The target is a NusG domain-containing protein from Bacteria division TA06.

Target sequence: MVVLRAALAAGEYCVIFAGDEEFGRFPLSKDRTVHVPGPLGTTDVVIRQGSVRVVDSPCPHRVCVSMGEKRRSGETVACVPNRVLVLVCSRRGSGVDAITR

Starting binder sequence: DEHYTVKMLSFTVEVNGKTYDVEGWYIRKNGKVSSFIGETGNFVIPYYADDPDYAPYYSDEPENDRKDAEKVAKEAIKEYVQ

The predicted pose of the binder on its target:
């Protein structure tokens, strides 16, 4: 089944938050593994072939791992107990500003 | 330009006589609500404002962000617990 939200713009990068602070910004065009620190330990975020997903997390239920791959602007995956948020963004205009608070 | 704001929220909701602790991020894109991505216990509440199932719960007034997130969370929990 094709995701019904495929009309969203293709993502070009993702912004990763650790708590309420920006951890980093990563292009989806460059495969890599990002090790994101959190209060429970490290959450492993993998960027591959234009998508991003959480592959491992210290969270007890691993719900973030079950969310799968995200690749469209505005899509997210979160490991809430470890306070990790991954937000997929497009590169329209001047880019994306992180949390103002 | 794309400008996202991300606000972490924590609250409780009551569904069918049970209280659920909900925690997550309220996300705005260019000043308009984009989503609330939260978790309670064993499931994630990924509610996109452009999803017709959830769009009616967002008032798109920043002062109501917590109240809107609460409404969305209640609906998701009702679907989960049946």
């Amino acid at each position: 089944m094709v995701v019904l939200r495929a009309a969203l713009a293709a993502g070009e990068y993702c912004v990763i938050f650790a708590g309420d602070e920006e951890f980093g910004r990563f292009p989806l065009s460059k495969d890599r593994t990002v090790h994101v620190p959190g209060p429970l330990g490290t959450t492993d975020v993998v960027i591959r072939q234009g998508s991003v997903r959480v592959v491992d997390s210290p969270c007890p239920h691993r719900v973030c791992v079950s969310m799968g791959e995200k690749r469209r602007s505005g899509e997210t995956v979160a490991c809430v107990p470890n306070r990790v948020l991954v937000l997929v963004c497009s590169r329209r205009g001047s880019g994306v500003d992180a949390i103002t608070r | 330009d794309e400008h996202y704001t991300v606000k972490m929220l924590s609250f409780t909701v009551e569904v069918n006589g049970k209280t659920y602790d909900v925690e997550g991020w309220y996300i705005r894109k260019n000043g308009k609500v984009s989503s609330f991505i939260g978790e309670t216990g064993n499931f994630v509440i990924p509610y996109y404002a452009d999803d017709p199932d959830y769009a009616p719960y967002y008032s798109d007034e920043p002062e109501n962000d917590r109240k809107d997130a609460e409404k969305v969370a209640k609906e998701a929990i009702k679907e989960y617990v049946q």

Every structure and outcome described here reflects a computational prediction of the interface, and none comes from an experiment.

## Design 1: W25A and K29Q

The starting binder, the first reference for comparison, receives the swaps W25A and K29Q. Its Trp25, in the second strand, lies against the target's Ala78, Val80, Arg83, Val84 and Leu85, while its Lys29 only grazes target Ser73.

The pair comes out behind in the prediction, and the binder can no longer be placed reliably. Removing the large indole from a mostly hydrophobic patch is the likelier cause, although the swaps are not tested separately.

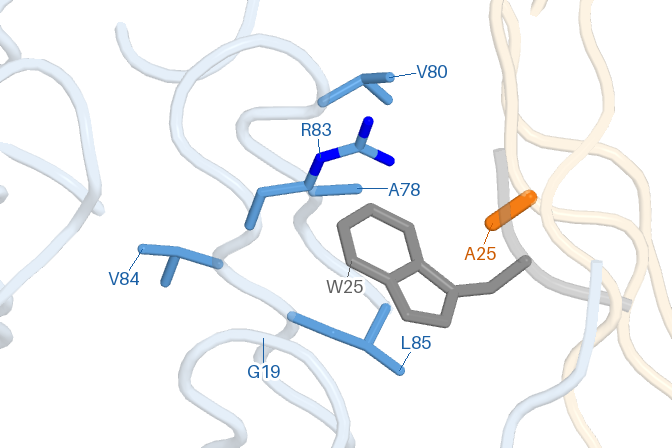
W25A beside target Ala78, Val80, Arg83, Val84 and Leu85, with the old side chain in gray, the new one in orange and target residues in blue. The close-ups each come from a single predicted structure, whose polar contacts are dashed; the text follows the consensus of the predictions, so the two can differ.

## Design 2: D1S and E2V

D1S and E2V alter the binder's N-terminal loop. Asp1 brushes target Arg92, Gly93 and Ser94. Glu2 hydrogen-bonds to target Ser73 and Ser90 and pairs backbone to backbone with Gly95.

Predicted binding is essentially unchanged, and the reference stays. Ser1 skims target Gly93, and Val2 keeps only the backbone bond to Gly95. The bonds to the serines appear dispensable in this pose.

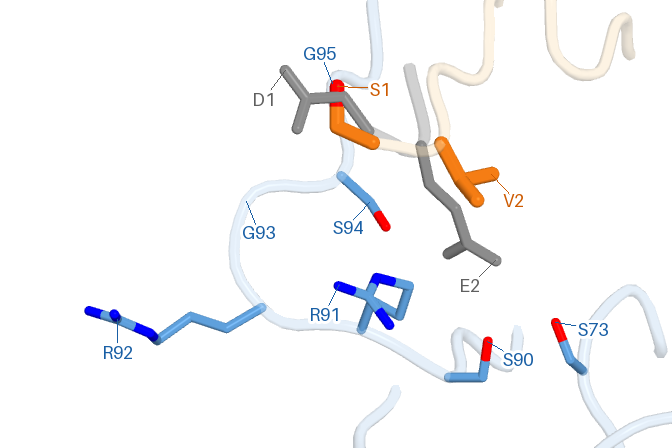
D1S and E2V near target Ser73, Ser90, Gly93 and Gly95.

## Design 3: E23R

E23R reverses a charge in the binder's second strand, where Glu23 rests on target Val80 and forms a salt bridge with Arg83.

The design comes out about level in the prediction and is not adopted. Arg23 still rests on target Val80 but puts a positive charge near Arg83. Packing, which either long side chain can supply, may matter more here than charge.

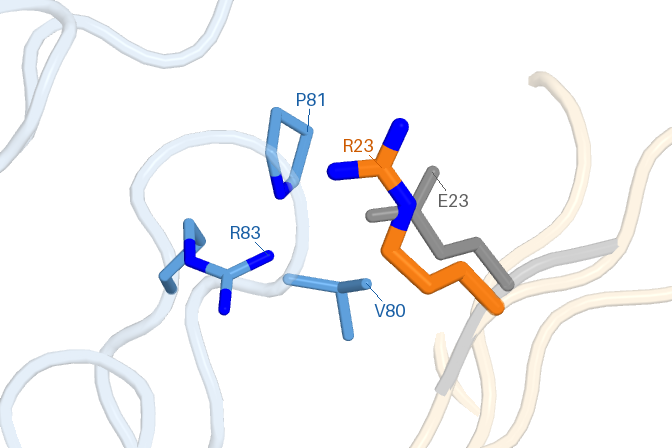
E23R with target Val80, Pro81 and Arg83.

## Design 4: Y4L and K7R

Y4L and K7R both fall in the binder's first strand. Tyr4 hydrogen-bonds to target Ser73 and lies against Leu87, Cys89 and Val96, whereas Lys7 has no lasting contact.

The result is a predicted gain, and this design becomes the reference. The binder shifts, bringing Leu4 onto target Val15 and Phe17 and Arg7 just within reach of Asp20. Binder Met8 gains a backbone hydrogen bond with target Asp20, and binder Ile27 settles on Leu85 and Leu87, while binder Glu2 leaves Ser90. The new pose plausibly covers the target's hydrophobic strands better, but this comparison cannot divide the credit between the swaps.

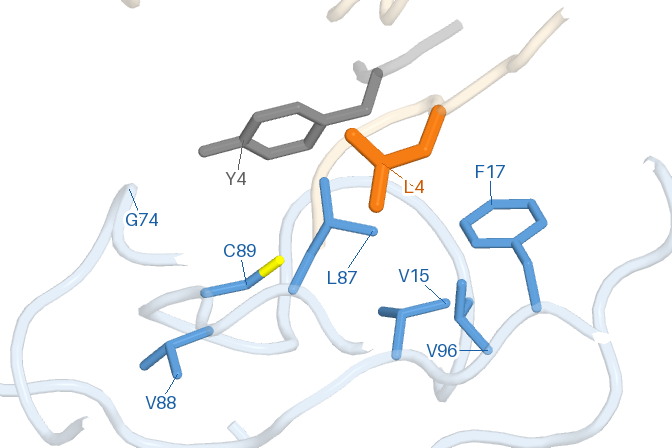
Y4L among target Val15, Phe17, Leu87, Cys89 and Val96.

## Design 5: M8T

M8T shortens a side chain in the binder's first strand. Met8 contacts target Gly19 and Arg83, in addition to its backbone bond with Asp20.

The swap is predicted to impair binding severely, and no dependable pose emerges. Short, branched and polar, threonine probably cannot fill the space that flexible, nonpolar methionine occupies. The reference is retained.

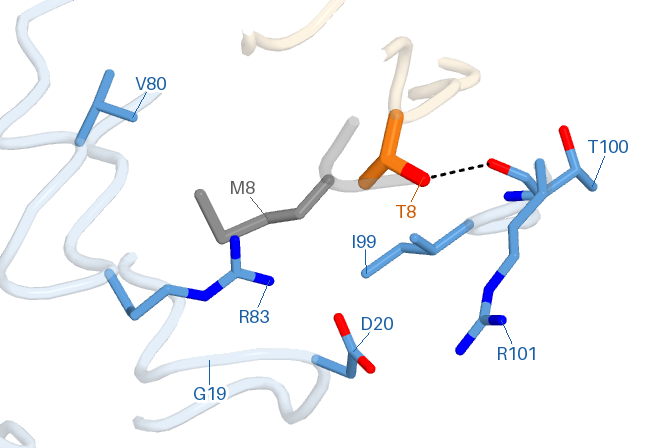
M8T near target Gly19, Asp20, Val80 and Arg83.

## Design 6: G38N

G38N adds a side chain to the binder's third strand, where Gly38 makes only glancing contact with target Val80.

This binder is predicted to bind more weakly and is set aside. Asn38 does press against target Val80, but the pose moves and binder Asn42 loses its hydrogen bond to target His61. There may be too little room here for the larger residue.

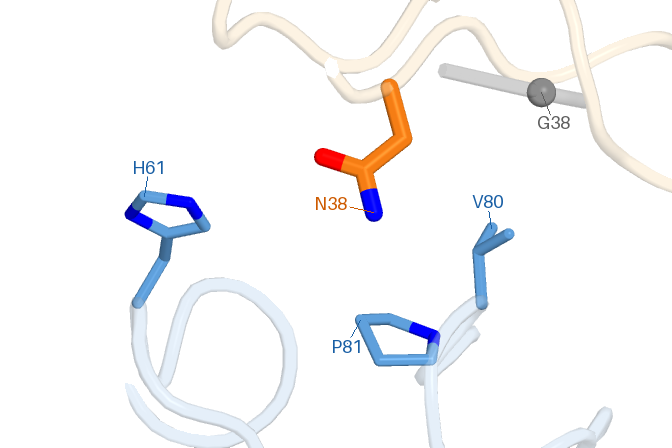
G38N near target His61, Val80 and Pro81, with the old binder overlaid on the new pose.

## Design 7: E2H

E2H revisits the binder's N-terminal loop, where Glu2 now makes backbone hydrogen bonds with target Tyr13 and Arg25.

A predicted loss follows, so Glu2 stays. The pose shifts, leaving His2 only skimming target Arg92 and Gly93. Binder Tyr48 gains contact with target Gly74, but binder Met8 loses its bond to Asp20. Valine was tolerated here alongside D1S in the earlier pose, so glutamate may matter specifically for holding the newer arrangement.

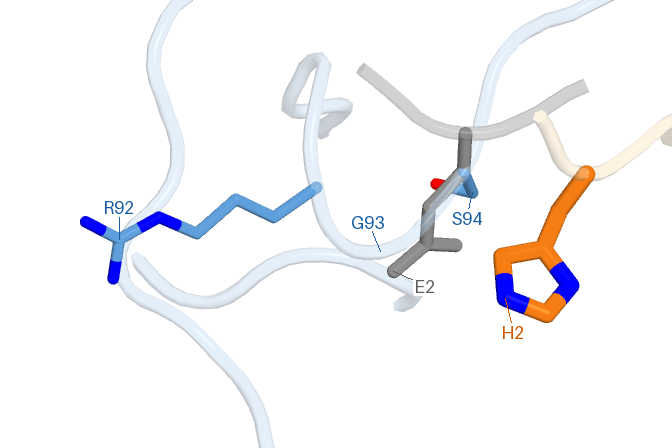
E2H near target Arg92, Gly93 and Ser94, with the old binder superimposed on the new pose.

## Design 8: I37L

I37L exchanges isomers in the binder's third strand, where Ile37 sits against target Ala78.

The design falls far behind in the prediction, with no trustworthy placement on the target. Size and hydrophobicity are conserved, which points to shape: isoleucine branches next to the backbone, favors strands and may fit this spot as leucine cannot. Ile37 is kept.

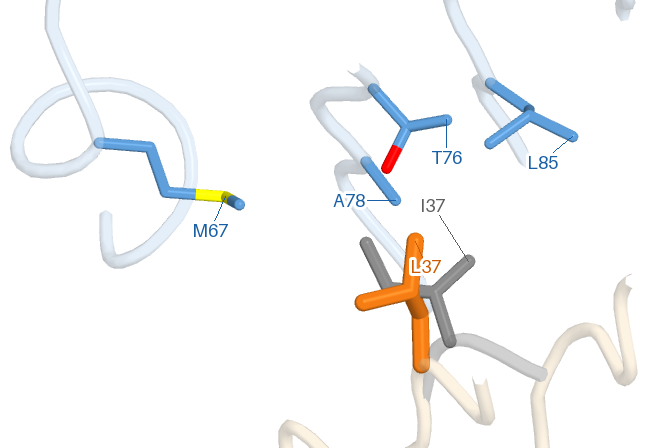
I37L with target Met67, Thr76, Ala78 and Leu85.

## Design 9: P46D

P46D replaces a proline in the binder's fourth strand that has no persistent contact with the target.

The swap is predicted to improve binding and is carried forward. Asp46 only brushes target Thr76. Elsewhere, binder Met8 gains packing with target Val80 and binder Tyr48 with Gly74, while binder Asn42 loses its bond to His61. Removing proline may relax the strand, since the new side chain's own contact explains little.

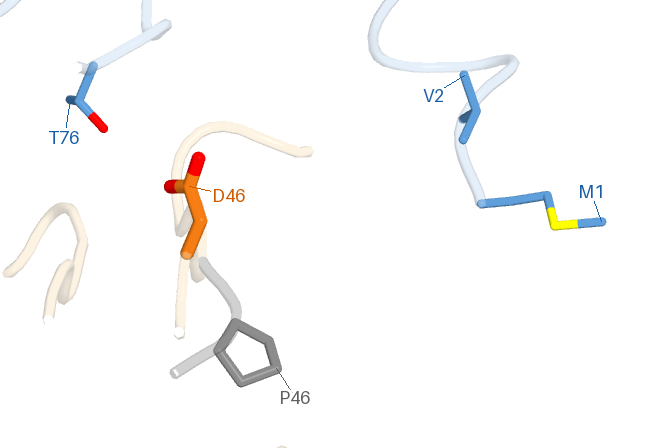
P46D near target Met1, Val2 and Thr76.

## Design 10: Y48S

Y48S removes an aromatic ring from the binder's fourth strand, where Tyr48 leans on target Arg5 and Gly74.

The design comes out ahead in the prediction and becomes the reference. Ser48 makes no sustained contact. Binder Asp1 now meets target Tyr13 and binder Asn42 meets His61, although binder Met8 loses Val80. The ring's contacts evidently are not needed, and its removal may let other parts of the binder settle.

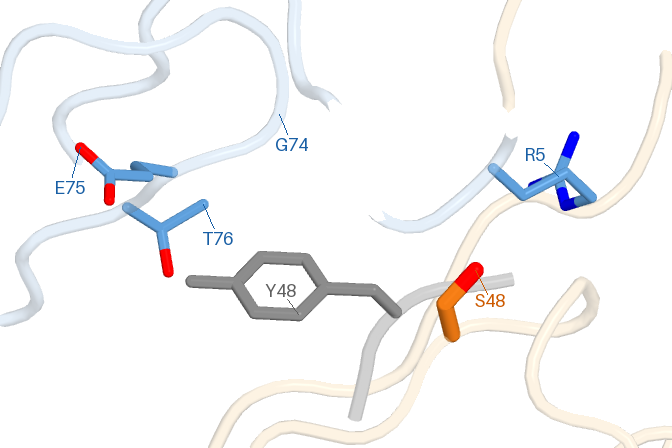
Y48S near target Arg5, Gly74, Glu75 and Thr76.

## Design 11: I27L and N42I

I27L and N42I are made together. Binder Ile27, in the second strand, covers target Leu85 and Leu87, and Asn42, in a loop, rests on target His61.

The prediction shows a large loss, and neither swap is kept. Leu27 retains only target Leu87, and Ile42 loses touch with the target. As the pose shifts, binder Leu4 reaches target Val96 and binder Val44 reaches Val63, but the N-terminus releases Tyr13 and Arg25. Poorer packing at position 27 could be responsible, as could the altered loop.

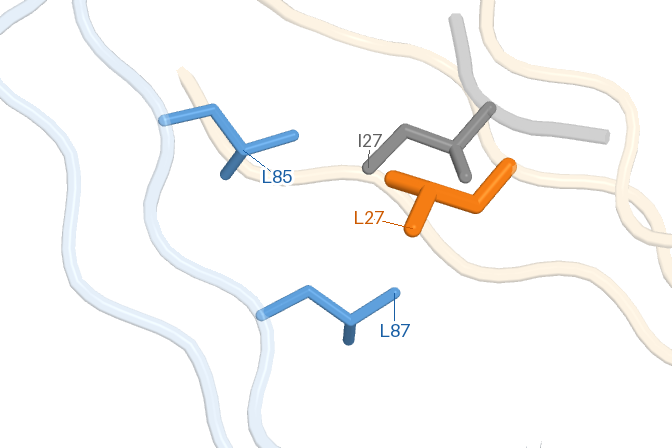
I27L against target Leu85 and Leu87.

## Design 12: E75K

E75K reverses a charge in the binder's helix, at a residue with no regular target contact.

The swap is predicted to impair binding, and the reference stands. Lys75 also stays clear of the target, yet the pose changes. Binder Glu2 bonds to the backbone of target Ser90, while binder Asp1 leaves Tyr13 and binder Val6 leaves Asp20. No direct contact explains this, so the effect may act through the binder's fold or overall charge.

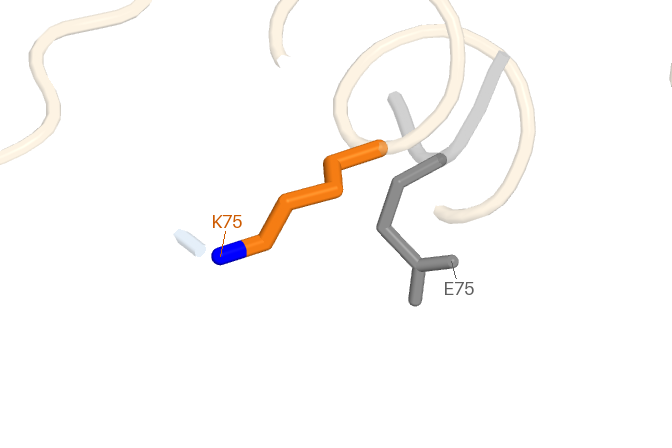
E75K, with the old binder overlaid on the new pose and no target residue near enough to draw.

## Design 13: R7W

R7W introduces an indole into the binder's first strand, where Arg7 lightly touches target Asp20.

Binding is predicted to be weaker, so Arg7 remains. Trp7 touches target Asp20 just as lightly, and the contacts offer no clear explanation. A positive side chain may simply suit this acidic neighbor better.

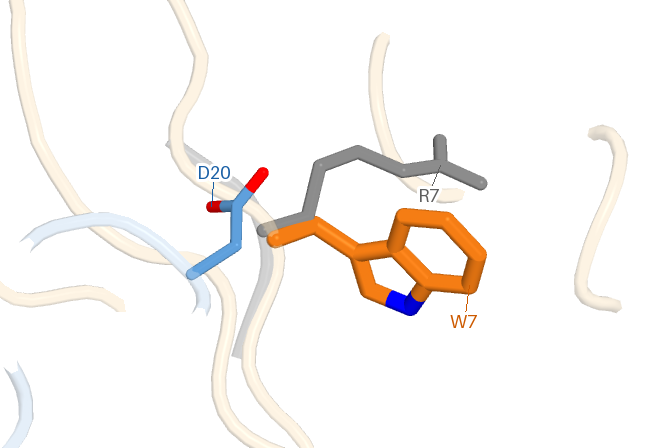
R7W beside target Asp20.

## Design 14: Y47R

Y47R changes the binder's fourth strand at a tyrosine that makes no stable contact with the target.

The design is predicted to bind more tightly and takes over as the reference. Arg47 makes no stable contact either, and binder Asn42 loses its packing on target His61. The contacts do not account for the gain, which may arise within the binder.

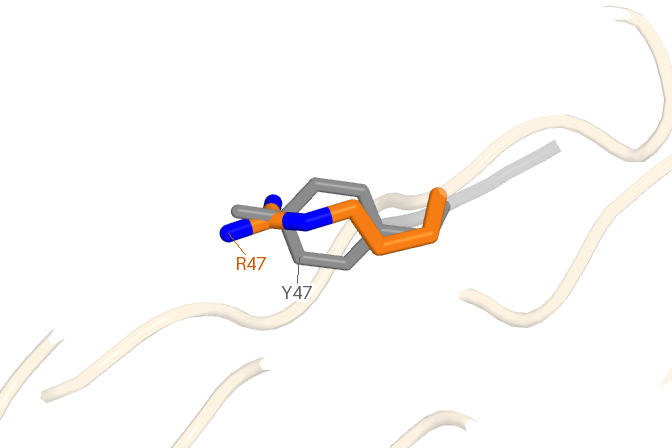
Y47R, with no target residue close enough to be shown.

## Design 15: L4Y

L4Y restores the original tyrosine in the binder's first strand, where Leu4 lies on target Val15 and Phe17.

The design comes out far behind in the prediction and is dropped. Tyr4 returns to target Leu87, Cys89 and Val96 and makes backbone bonds with Gly95 and Asp97. Binder Glu2 returns to target Ser73 and Ser90, and the N-terminus leaves Tyr13 and Arg25. Because Arg7 is still present, this reversal suggests that position 4 selects the pose and that leucine drove much of the predicted gain in design 4.

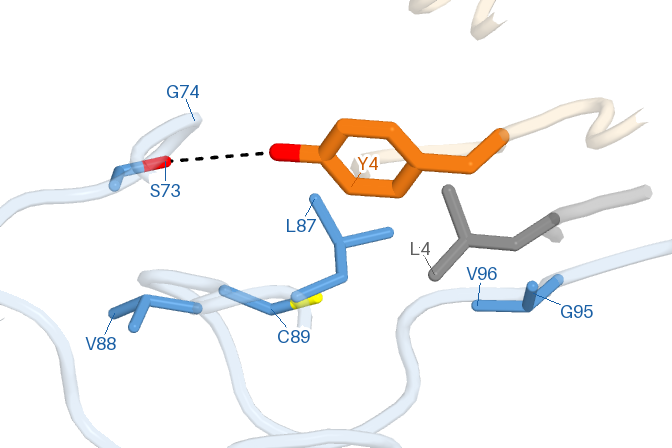
L4Y with target Ser73, Leu87, Cys89, Gly95 and Val96.

## Design 16: D60M

D60M makes a binder loop residue nonpolar. Asp60 has no consistent contact with the target.

The prediction registers no appreciable change, and the reference is kept. Met60 likewise stays off the target, so its hydrophobic side chain presumably has nothing there to bury against.

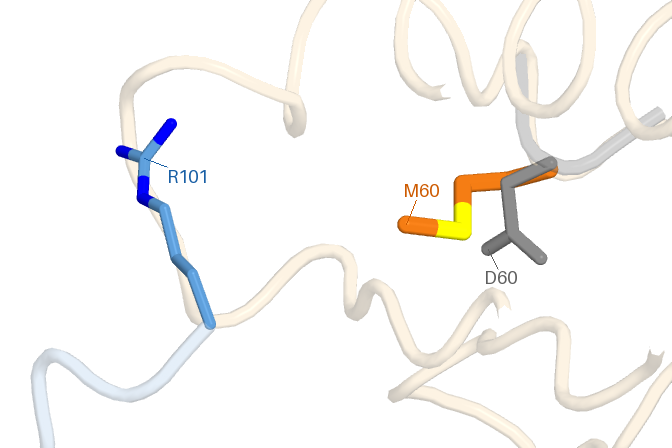
D60M near target Arg101.

## Design 17: M8K and I27L

M8K and I27L alter the binder's first and second strands. Met8 has its backbone bond to target Asp20 and lies against Val80 and Arg83, while Ile27 covers target Leu85 and Leu87.

The pair brings a large predicted loss and is not retained. Lys8 only grazes target Asp20, and Leu27 only grazes Thr76 and Leu85, although binder Leu4 gains Leu87. Lysine may be poorly suited to a site bordered by valine and arginine. I27L again accompanies a steep decline, but it is never tested alone.

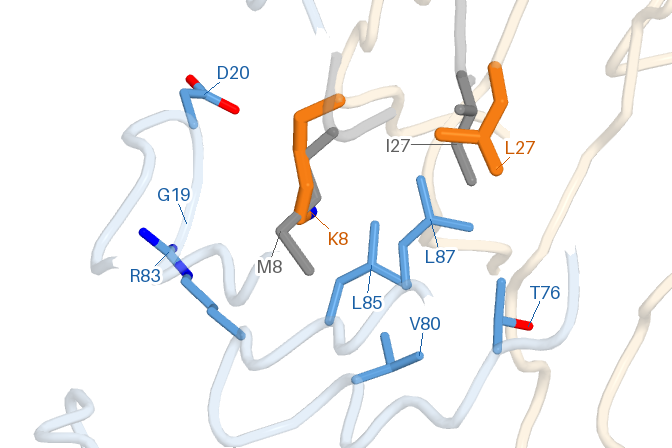
M8K and I27L with target Asp20, Thr76, Val80, Arg83, Leu85 and Leu87.

## The final design and what the predictions favor

The best binder overall is design 14, which carries Y4L, K7R, P46D, Y47R and Y48S. It comes out far ahead of the start in the prediction, with a confidently modelled interface.

Final binder sequence: DEHLTVRMLSFTVEVNGKTYDVEGWYIRKNGKVSSFIGETGNFVIDRSADDPDYAPYYSDEPENDRKDAEKVAKEAIKEYVQ

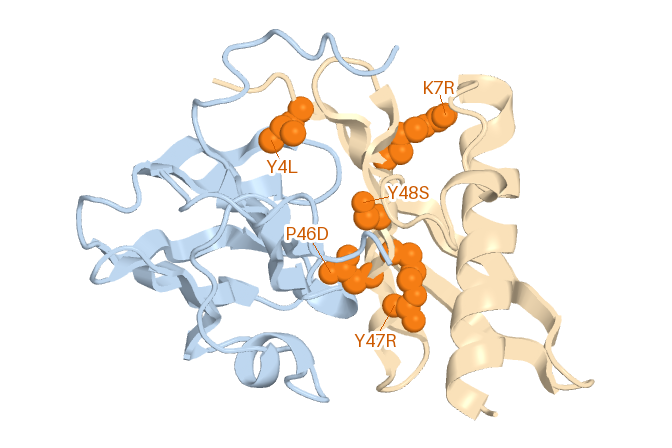
The final complex, with the target in pale blue, the binder in pale orange and side chains that differ from the start as orange spheres.

The predictions favor binder strands that present well-fitted hydrophobic side chains. Leu4 covers target Val15 and Phe17, Val6 meets Phe17 and Asp20, and Ile27 covers Leu85 and Leu87. Binder Trp25 spans target Ala78, Val80, Arg83, Val84 and Leu85 and hydrogen-bonds to the backbone of Gly19. Position 8 appears to need a long nonpolar side chain against target Val80 and Arg83, and position 37 the shape of isoleucine, which ends up against Thr76.

Backbone hydrogen bonds from binder Glu2 to target Tyr13 and Arg25, and from binder Met8 to Asp20, accompany the preferred pose. Binder Glu23 and Glu39 rest on target Val80, though the charge at 23 seemed unimportant in the starting pose. At the periphery, the predictions favor Asp46, Arg47 and Ser48 over the binder's original proline and tyrosines.

The binder swaps they disfavor are tyrosine at 4, threonine at 8, leucine at 37, histidine at 2, tryptophan at 7, asparagine at 38 and lysine at 75. Shrinking Trp25, placing lysine at 8, or replacing Ile27 or Asn42 also looks risky, although that evidence comes only from paired swaps.